The target is the acyl carrier protein of Mesomycoplasma hyorhinis.

Target sequence: MKKLIYDKLKSYSNKSIHDDSDIYSIGLDSLDFVELITELEEKYNIEITDEELLKAKTVKDVIDLVESKVKK

Starting nanobody, numbered sequentially along the chain: QVQLVESGGGSVQAGGSLRLSCAASGRFFLLMEMAWFRQAPGKERENVAVISHDGGSTYYAESVKGRFTISRDNAKNTVYLQMNSLKPEDTAVYYCAAKLMSETLQTRPGDYDYWGQGTQVTVSS

The two are predicted to dock like this:
Amino acid sequence: MKKLIYDKLKSYSNKSIHDDSDIYSIGLDSLDFVELITELEEKYNIEITDEELLKAKTVKDVIDLVESKVKK
Amino acid sequence: QVQLVESGGGSVQAGGSLRLSCAASGRFFLLMEMAWFRQAPGKERENVAVISHDGGSTYYAESVKGRFTISRDNAKNTVYLQMNSLKPEDTAVYYCAAKLMSETLQTRPGDYDYWGQGTQVTVSS
């Protein structure tokens, strides 16, 4: 899933993207962000709350959040 | 998707007050920087005020500073614009707008991805 998230982020942004990159500073517009989250929810059959997203600051935080939901 | 619906517009005499509301529906409101813009006939759309996702930071256009107050109630998914000491030059269609939060508040219309339909405010002398 880490590769999938990176592939999606690279499709939205030309910037160099790393685990410690701030998800809100890599050039995603609001539409791209919404698409990313909803696609992850659909692919992995998970539900991510706005409150959980607020706690996720970096690309790694998003990956960890999705992994924690899937591993349950 | 975030959907935005403005209300509270109307006609008022100069010196009066109005309170605009912007009801947000859908997901992601808690992640959104919110703004009010306005457009008078024959003019370009201009920023009035911006508020951060948590309400901790605000920005006001110089022409409204001290008279207008932006606020948000995240429990109700609603943004407000309190407009006091209204002037005829405040006459415009007022728009609520949203974008994903960022490190600095953004004031250009092109920075905003979601827009309401607008509400008319008319201030007569």

Every structure and outcome here was computed, so take the effects on binding as a model's informed guesses, with no measurement behind them.

## Trial 1: Positions 101 and 111

We began in the binder's CDR3, with proline in place of Met101 and glutamate in place of Asp111. The pair was predicted to be deleterious. Methionine had rested against the target's Tyr24 and Leu54, while proline reached only Tyr24. Position 111 made no lasting contact either way, and the binder's Arg27 gained a salt bridge to target Asp50. Proline may have constrained the loop, but we could not separate the two swaps.

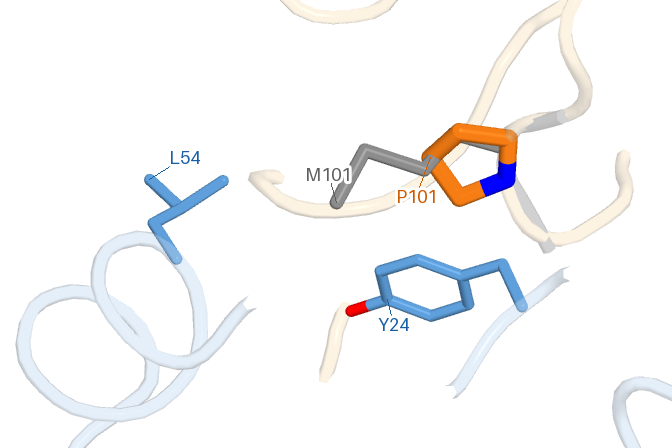
Proline in place of Met101 near target Tyr24 and Leu54, with the old side chain gray, the new one orange and target residues blue. Only one of the repeated predictions is pictured each time, with dashes for its possible hydrogen bonds; only those that persist from model to model count as bonds in the text.

## Trial 2: Positions 101 and 110

With alanine in place of Met101 and glutamate in place of Gly110, both in CDR3, the modelled interaction got weaker. Alanine only grazed target Tyr24 and missed Leu54, while position 110 stayed clear of the target. A new hydrogen bond from binder Glu103 to target Ser25 did not compensate. Perhaps the methyl group covered too little surface, or the loop needed its glycine.

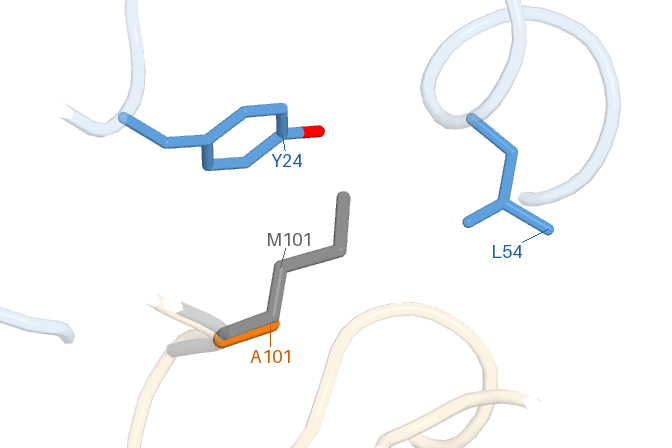
Alanine in place of Met101, with target Tyr24 and Leu54.

## Trial 3: Position 114

Phenylalanine in place of Tyr114, at the end of CDR3, was predicted to be neutral. Both rings lay against the target's Ser30 and Leu31, so the hydroxyl apparently contributed little. Tyrosine stayed.

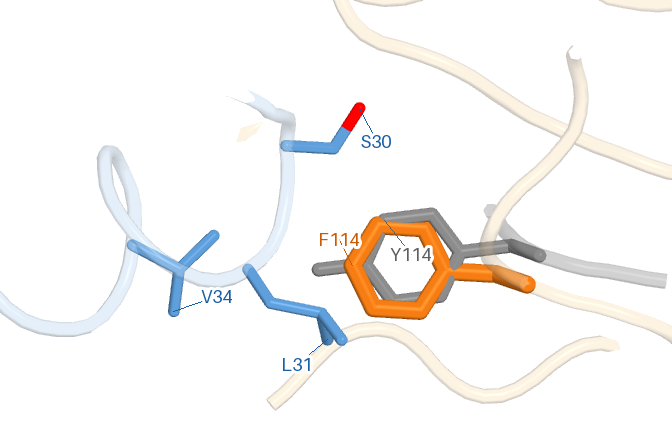
Phenylalanine in place of Tyr114, with target Ser30, Leu31 and Val34.

## Trial 4: Position 101

Tyrosine in place of Met101 was expected to leave affinity about the same. The ring kept target Tyr24 but lost Leu54, and binder Asp113 picked up a contact with target Leu31. Reaching Leu54 from here therefore seemed dispensable. The starting sequence remained our working design.

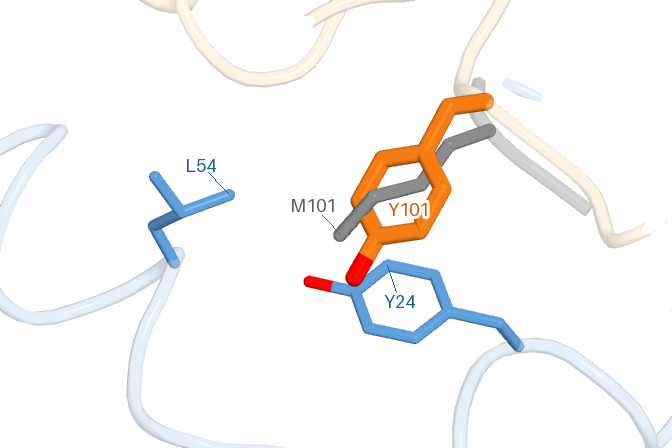
Tyrosine in place of Met101, with target Tyr24 and Leu54.

## Trial 5: Position 100

Next came phenylalanine in place of Leu100 in CDR3, a predicted loss. Like leucine, it touched target Tyr24, Ser30 and Phe33, with a backbone hydrogen bond to Ser30. However, the binder's Leu31 lost contact with Phe33, suggesting that the larger ring crowded its neighbour.

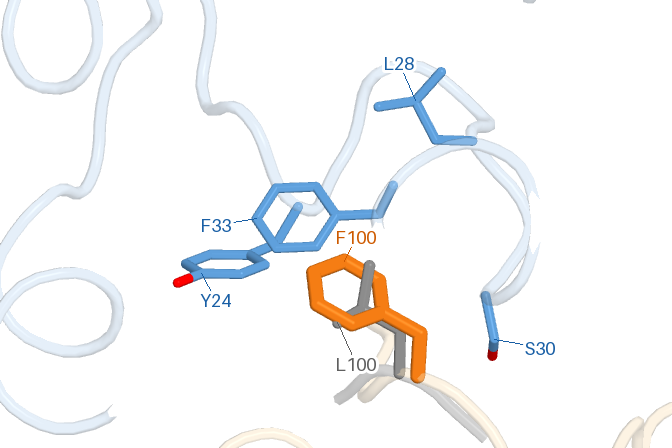
Phenylalanine in place of Leu100, with target Tyr24, Leu28, Ser30 and Phe33.

## Trial 6: Positions 31 and 99

Phenylalanine in place of the binder's Leu31 in CDR1, with arginine in place of Lys99 in CDR3, was expected to enhance affinity. Leucine had met target Phe33, Leu53 and Leu54, and the ring extended this to Tyr24 and Asp50. Arginine, like lysine, merely brushed target Ser30.

Elsewhere, binder Arg27 gained a salt bridge to Asp50 and Leu100 reached the target's Leu28 and Asp29, while binder Phe28 lost Leu53 and Leu30 lost Asp50. A ring plausibly filled this largely hydrophobic patch better, although neither swap was tested alone. Both entered the working design.

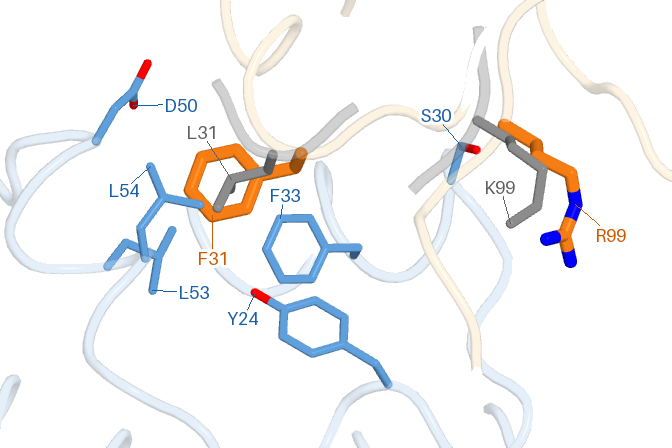
Phenylalanine in place of binder Leu31 and arginine in place of Lys99, with target Tyr24, Ser30, Phe33, Asp50, Leu53 and Leu54.

## Trial 7: Positions 30 and 31

In CDR1, tyrosine in place of Leu30 and arginine in place of Phe31 made the nanobody far less likely to bind, by the model. No reliable complex emerged, so we had no new contacts to inspect. Leu30 had touched target Leu54, and Phe31 had sat among mostly nonpolar residues. Burying a charge there was probably costly, though the bulkier tyrosine may also have mattered.

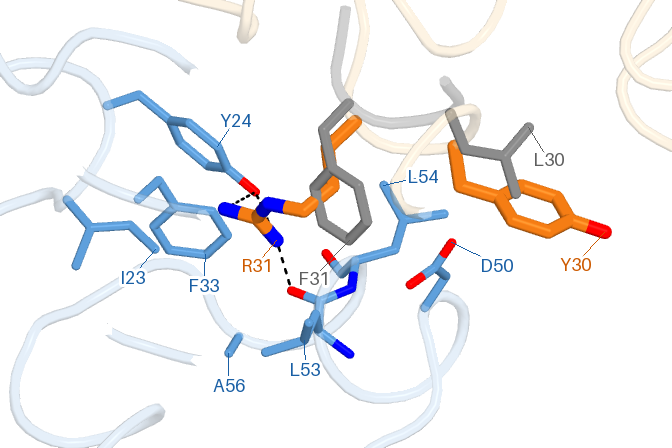
Tyrosine in place of Leu30 and arginine in place of Phe31, with target residues including Tyr24, Phe33, Asp50, Leu53 and Leu54.

## Trial 8: Positions 27 and 101

Methionine in place of Arg27 in CDR1 and tryptophan in place of Met101 brought a large predicted loss. The model could not settle on a binding arrangement. Arginine had formed salt bridges with target Glu41 and Asp50 and a hydrogen bond to the Ile48 backbone, which methionine's side chain could not replace. That was a plausible cause, but tryptophan might also have fitted poorly beside target Tyr24.

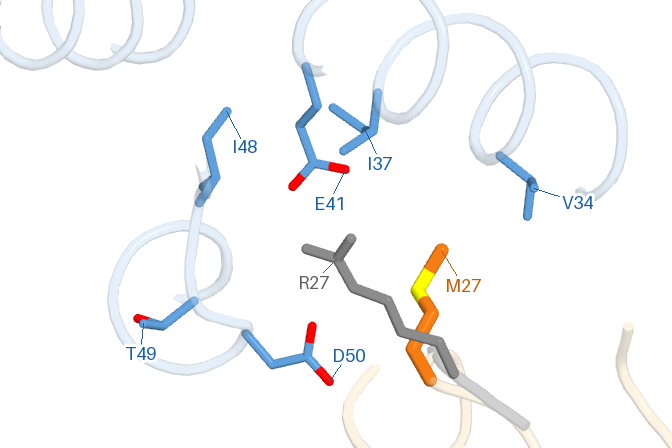
Methionine in place of Arg27, laid onto the earlier design's pose, with target residues including Glu41, Ile48 and Asp50.

## Trial 9: Position 106

Arginine in place of Gln106 in CDR3 made little predicted difference. Neither residue held a contact with the target, so the added charge apparently found no partner. We kept glutamine.

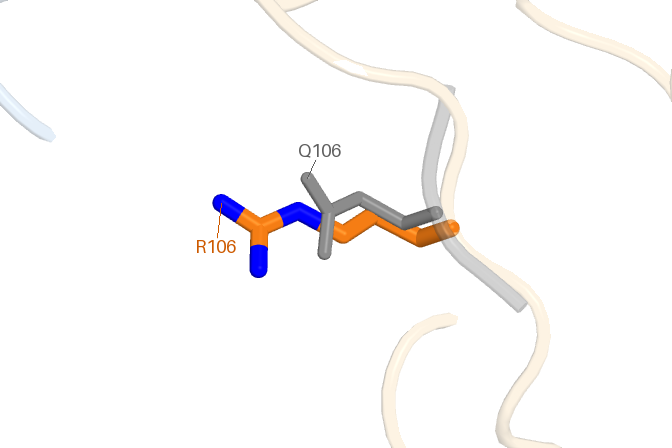
Arginine in place of Gln106, with no target residue close enough to draw.

## Trial 10: Positions 31 and 114

Aspartate in place of Phe31, together with phenylalanine in place of Tyr114, was expected to reduce affinity sharply. The complex became too uncertain to read. Since the swap at 114 had been neutral on the starting design, suspicion fell on aspartate, which would replace a ring with a negative charge beside hydrophobic residues and target Asp50.

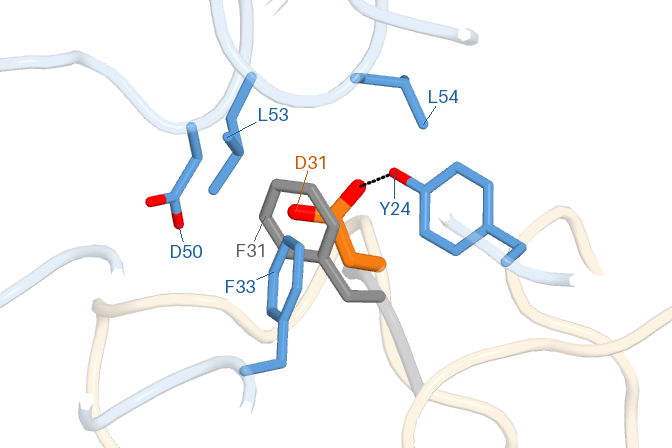
Aspartate in place of Phe31, with target Tyr24, Phe33, Asp50, Leu53 and Leu54.

## Trial 11: Position 102

With methionine in place of Ser102 in CDR3, the modelled interaction weakened. Both side chains only skimmed target Tyr24, so the contacts did not explain the result.

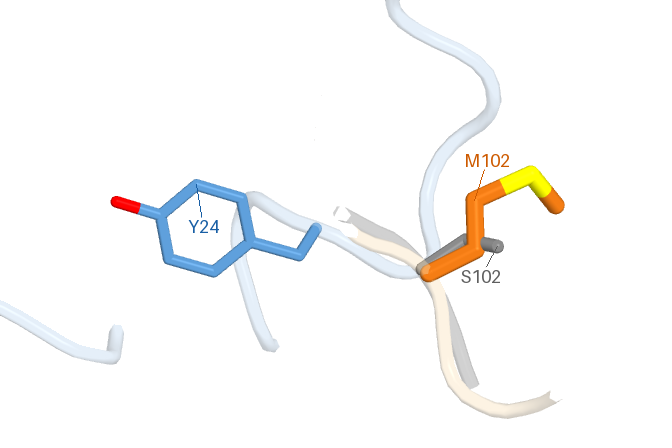
Methionine in place of Ser102, with target Tyr24.

## Trial 12: Position 31

Tryptophan in place of Phe31 was predicted to be strongly deleterious. This swap alone left the model without a dependable pose. Being aromatic was evidently insufficient, and the double ring was probably too large for the space among target Tyr24, Phe33, Leu53 and Leu54.

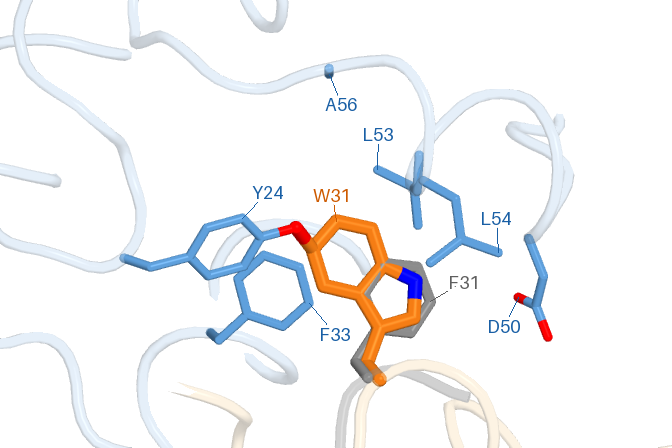
Tryptophan in place of Phe31, with target Tyr24, Phe33, Asp50, Leu53, Leu54 and Ala56.

## Trial 13: Positions 30 and 113

We then had glutamate in place of Leu30 in CDR1 and leucine in place of Asp113 in CDR3, and the modelled interaction got much weaker. Glutamate still touched target Leu54 but brought a negative charge close to Asp50. Leucine lay against the target's Ser30 and Leu31 and removed a repulsion with Asp29, yet gave up aspartate's hydrogen bonds to Ser30 and its backbone. Either the new repulsion or the missing bonds could have been responsible.

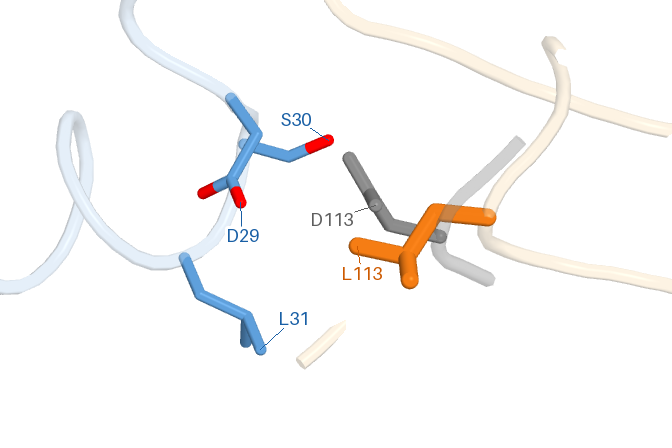
Leucine in place of Asp113, with target Asp29, Ser30 and Leu31.

## Trial 14: Position 101

Isoleucine in place of Met101 was expected to reduce affinity. It touched target Tyr24 just as methionine had, but the neighbouring binder Leu100 lost its backbone hydrogen bond to Ser30. Branching close to the backbone may have shifted the loop, something methionine and the tolerated tyrosine would both avoid.

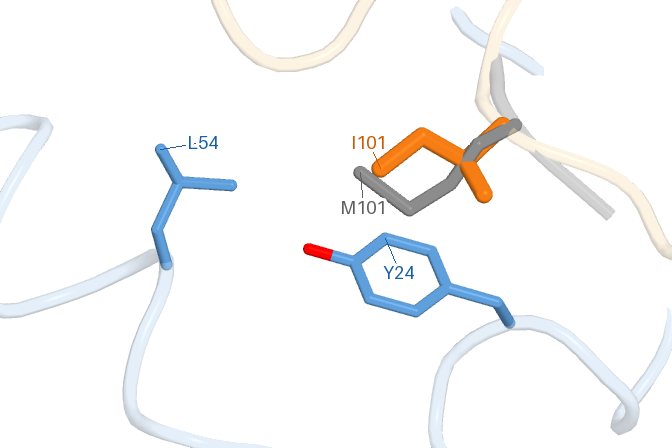
Isoleucine in place of Met101, with target Tyr24 and Leu54.

## Trial 15: Positions 32 and 104

Tryptophan in place of Met32 in CDR1, with glutamate in place of Thr104 in CDR3, gave a predicted gain. Methionine had hardly reached target Ser30, whereas the broad ring settled against both Ser30 and Val34. Position 104 stayed out of contact, making the extra packing the likelier, though unproven, explanation. Binder Leu100 again lost its hydrogen bond to Ser30, so that bond was apparently not essential. Both swaps joined the working design.

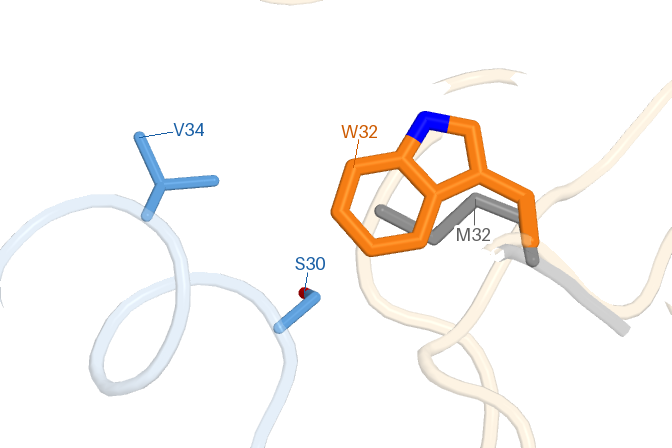
Tryptophan in place of Met32, with target Ser30 and Val34.

## Trial 16: Position 114

Glutamine in place of Tyr114 was predicted to be beneficial. Tyrosine had leaned on the target's Ser30 and Leu31, while glutamine only brushed Ser30. Meanwhile, binder Trp32 gained contact with target Phe33. Removing the ring may have let the tryptophan settle further in, and we carried this swap forward.

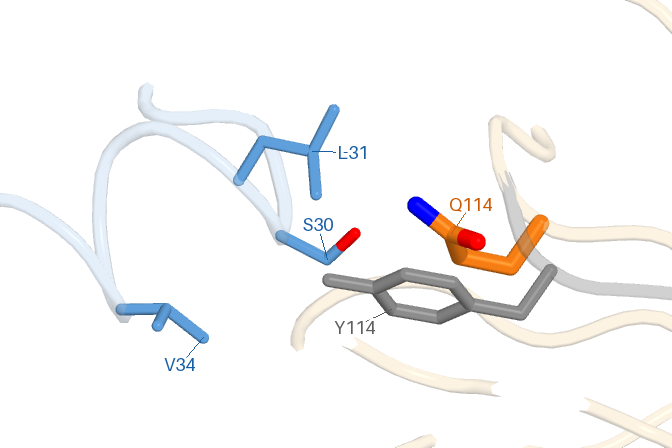
Glutamine in place of Tyr114, with target Ser30, Leu31 and Val34.

## Trial 17: Positions 31 and 102

With leucine in place of Phe31 and isoleucine in place of Ser102, the nanobody was much less likely to bind, by the model. Leucine kept target Phe33, Leu53 and Leu54 but lost Tyr24 and Asp50. Isoleucine, like serine, scarcely met Tyr24.

CDR1 also rearranged. Binder Phe28 and Leu30 gained contacts with Asp50, but Arg27 lost its salt bridge there, and Phe28 lost target Phe33 and Thr38. The smaller side chain at 31 may have unsettled the loop, though enlarging position 102 had also been unfavorable earlier.

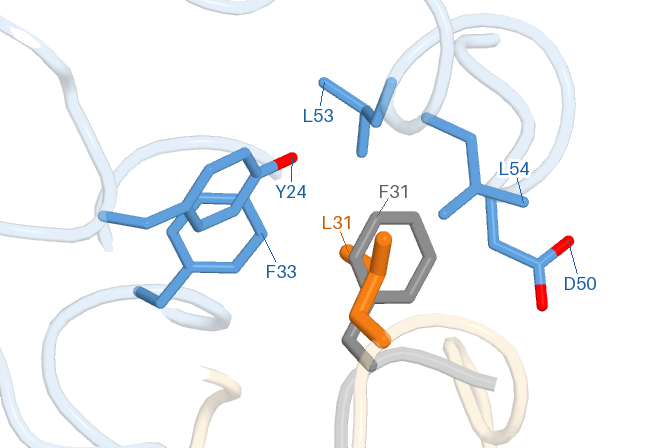
Leucine in place of Phe31, with target Tyr24, Phe33, Asp50, Leu53 and Leu54.

## The design and its target

The best design overall came from trial 16. It carried Phe31, Trp32, Arg99, Glu104 and Gln114, had a confidently modelled interface, and was predicted to bind far better than the start.

Final sequence: QVQLVESGGGSVQAGGSLRLSCAASGRFFLFWEMAWFRQAPGKERENVAVISHDGGSTYYAESVKGRFTISRDNAKNTVYLQMNSLKPEDTAVYYCAARLMSEELQTRPGDYDQWGQGTQVTVSS

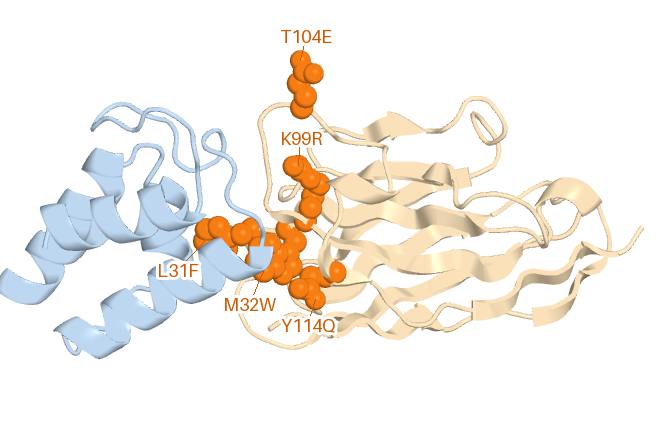
The whole final complex, with the target pale blue, the binder pale orange and side chains that differ from the start as orange spheres.

So what did this target want? The predictions favored a hydrophobic cluster around target Phe33, built from the binder's Phe28, Phe31, Trp32 and Leu100. Phenylalanine suited position 31, tryptophan covered target Ser30 and Val34 from position 32, and leucine was preferred to a ring at 100. Along the edge, binder Leu30 met target Leu54, and methionine or tyrosine at 101 met Tyr24.

The favored designs also kept their polar anchors, with binder Arg27 bridging target Glu41 and Asp50, and Asp113 hydrogen bonding to Ser30 despite nearby Asp29. Once Trp32 was present, glutamine was preferred to tyrosine at 114.

The predictions argued against tryptophan at 31, isoleucine at 101 and larger hydrophobic residues at 102. More tentatively, because those swaps came in pairs, they discouraged a charge at 31, an acid at 30 beside target Asp50, and the loss of either polar anchor.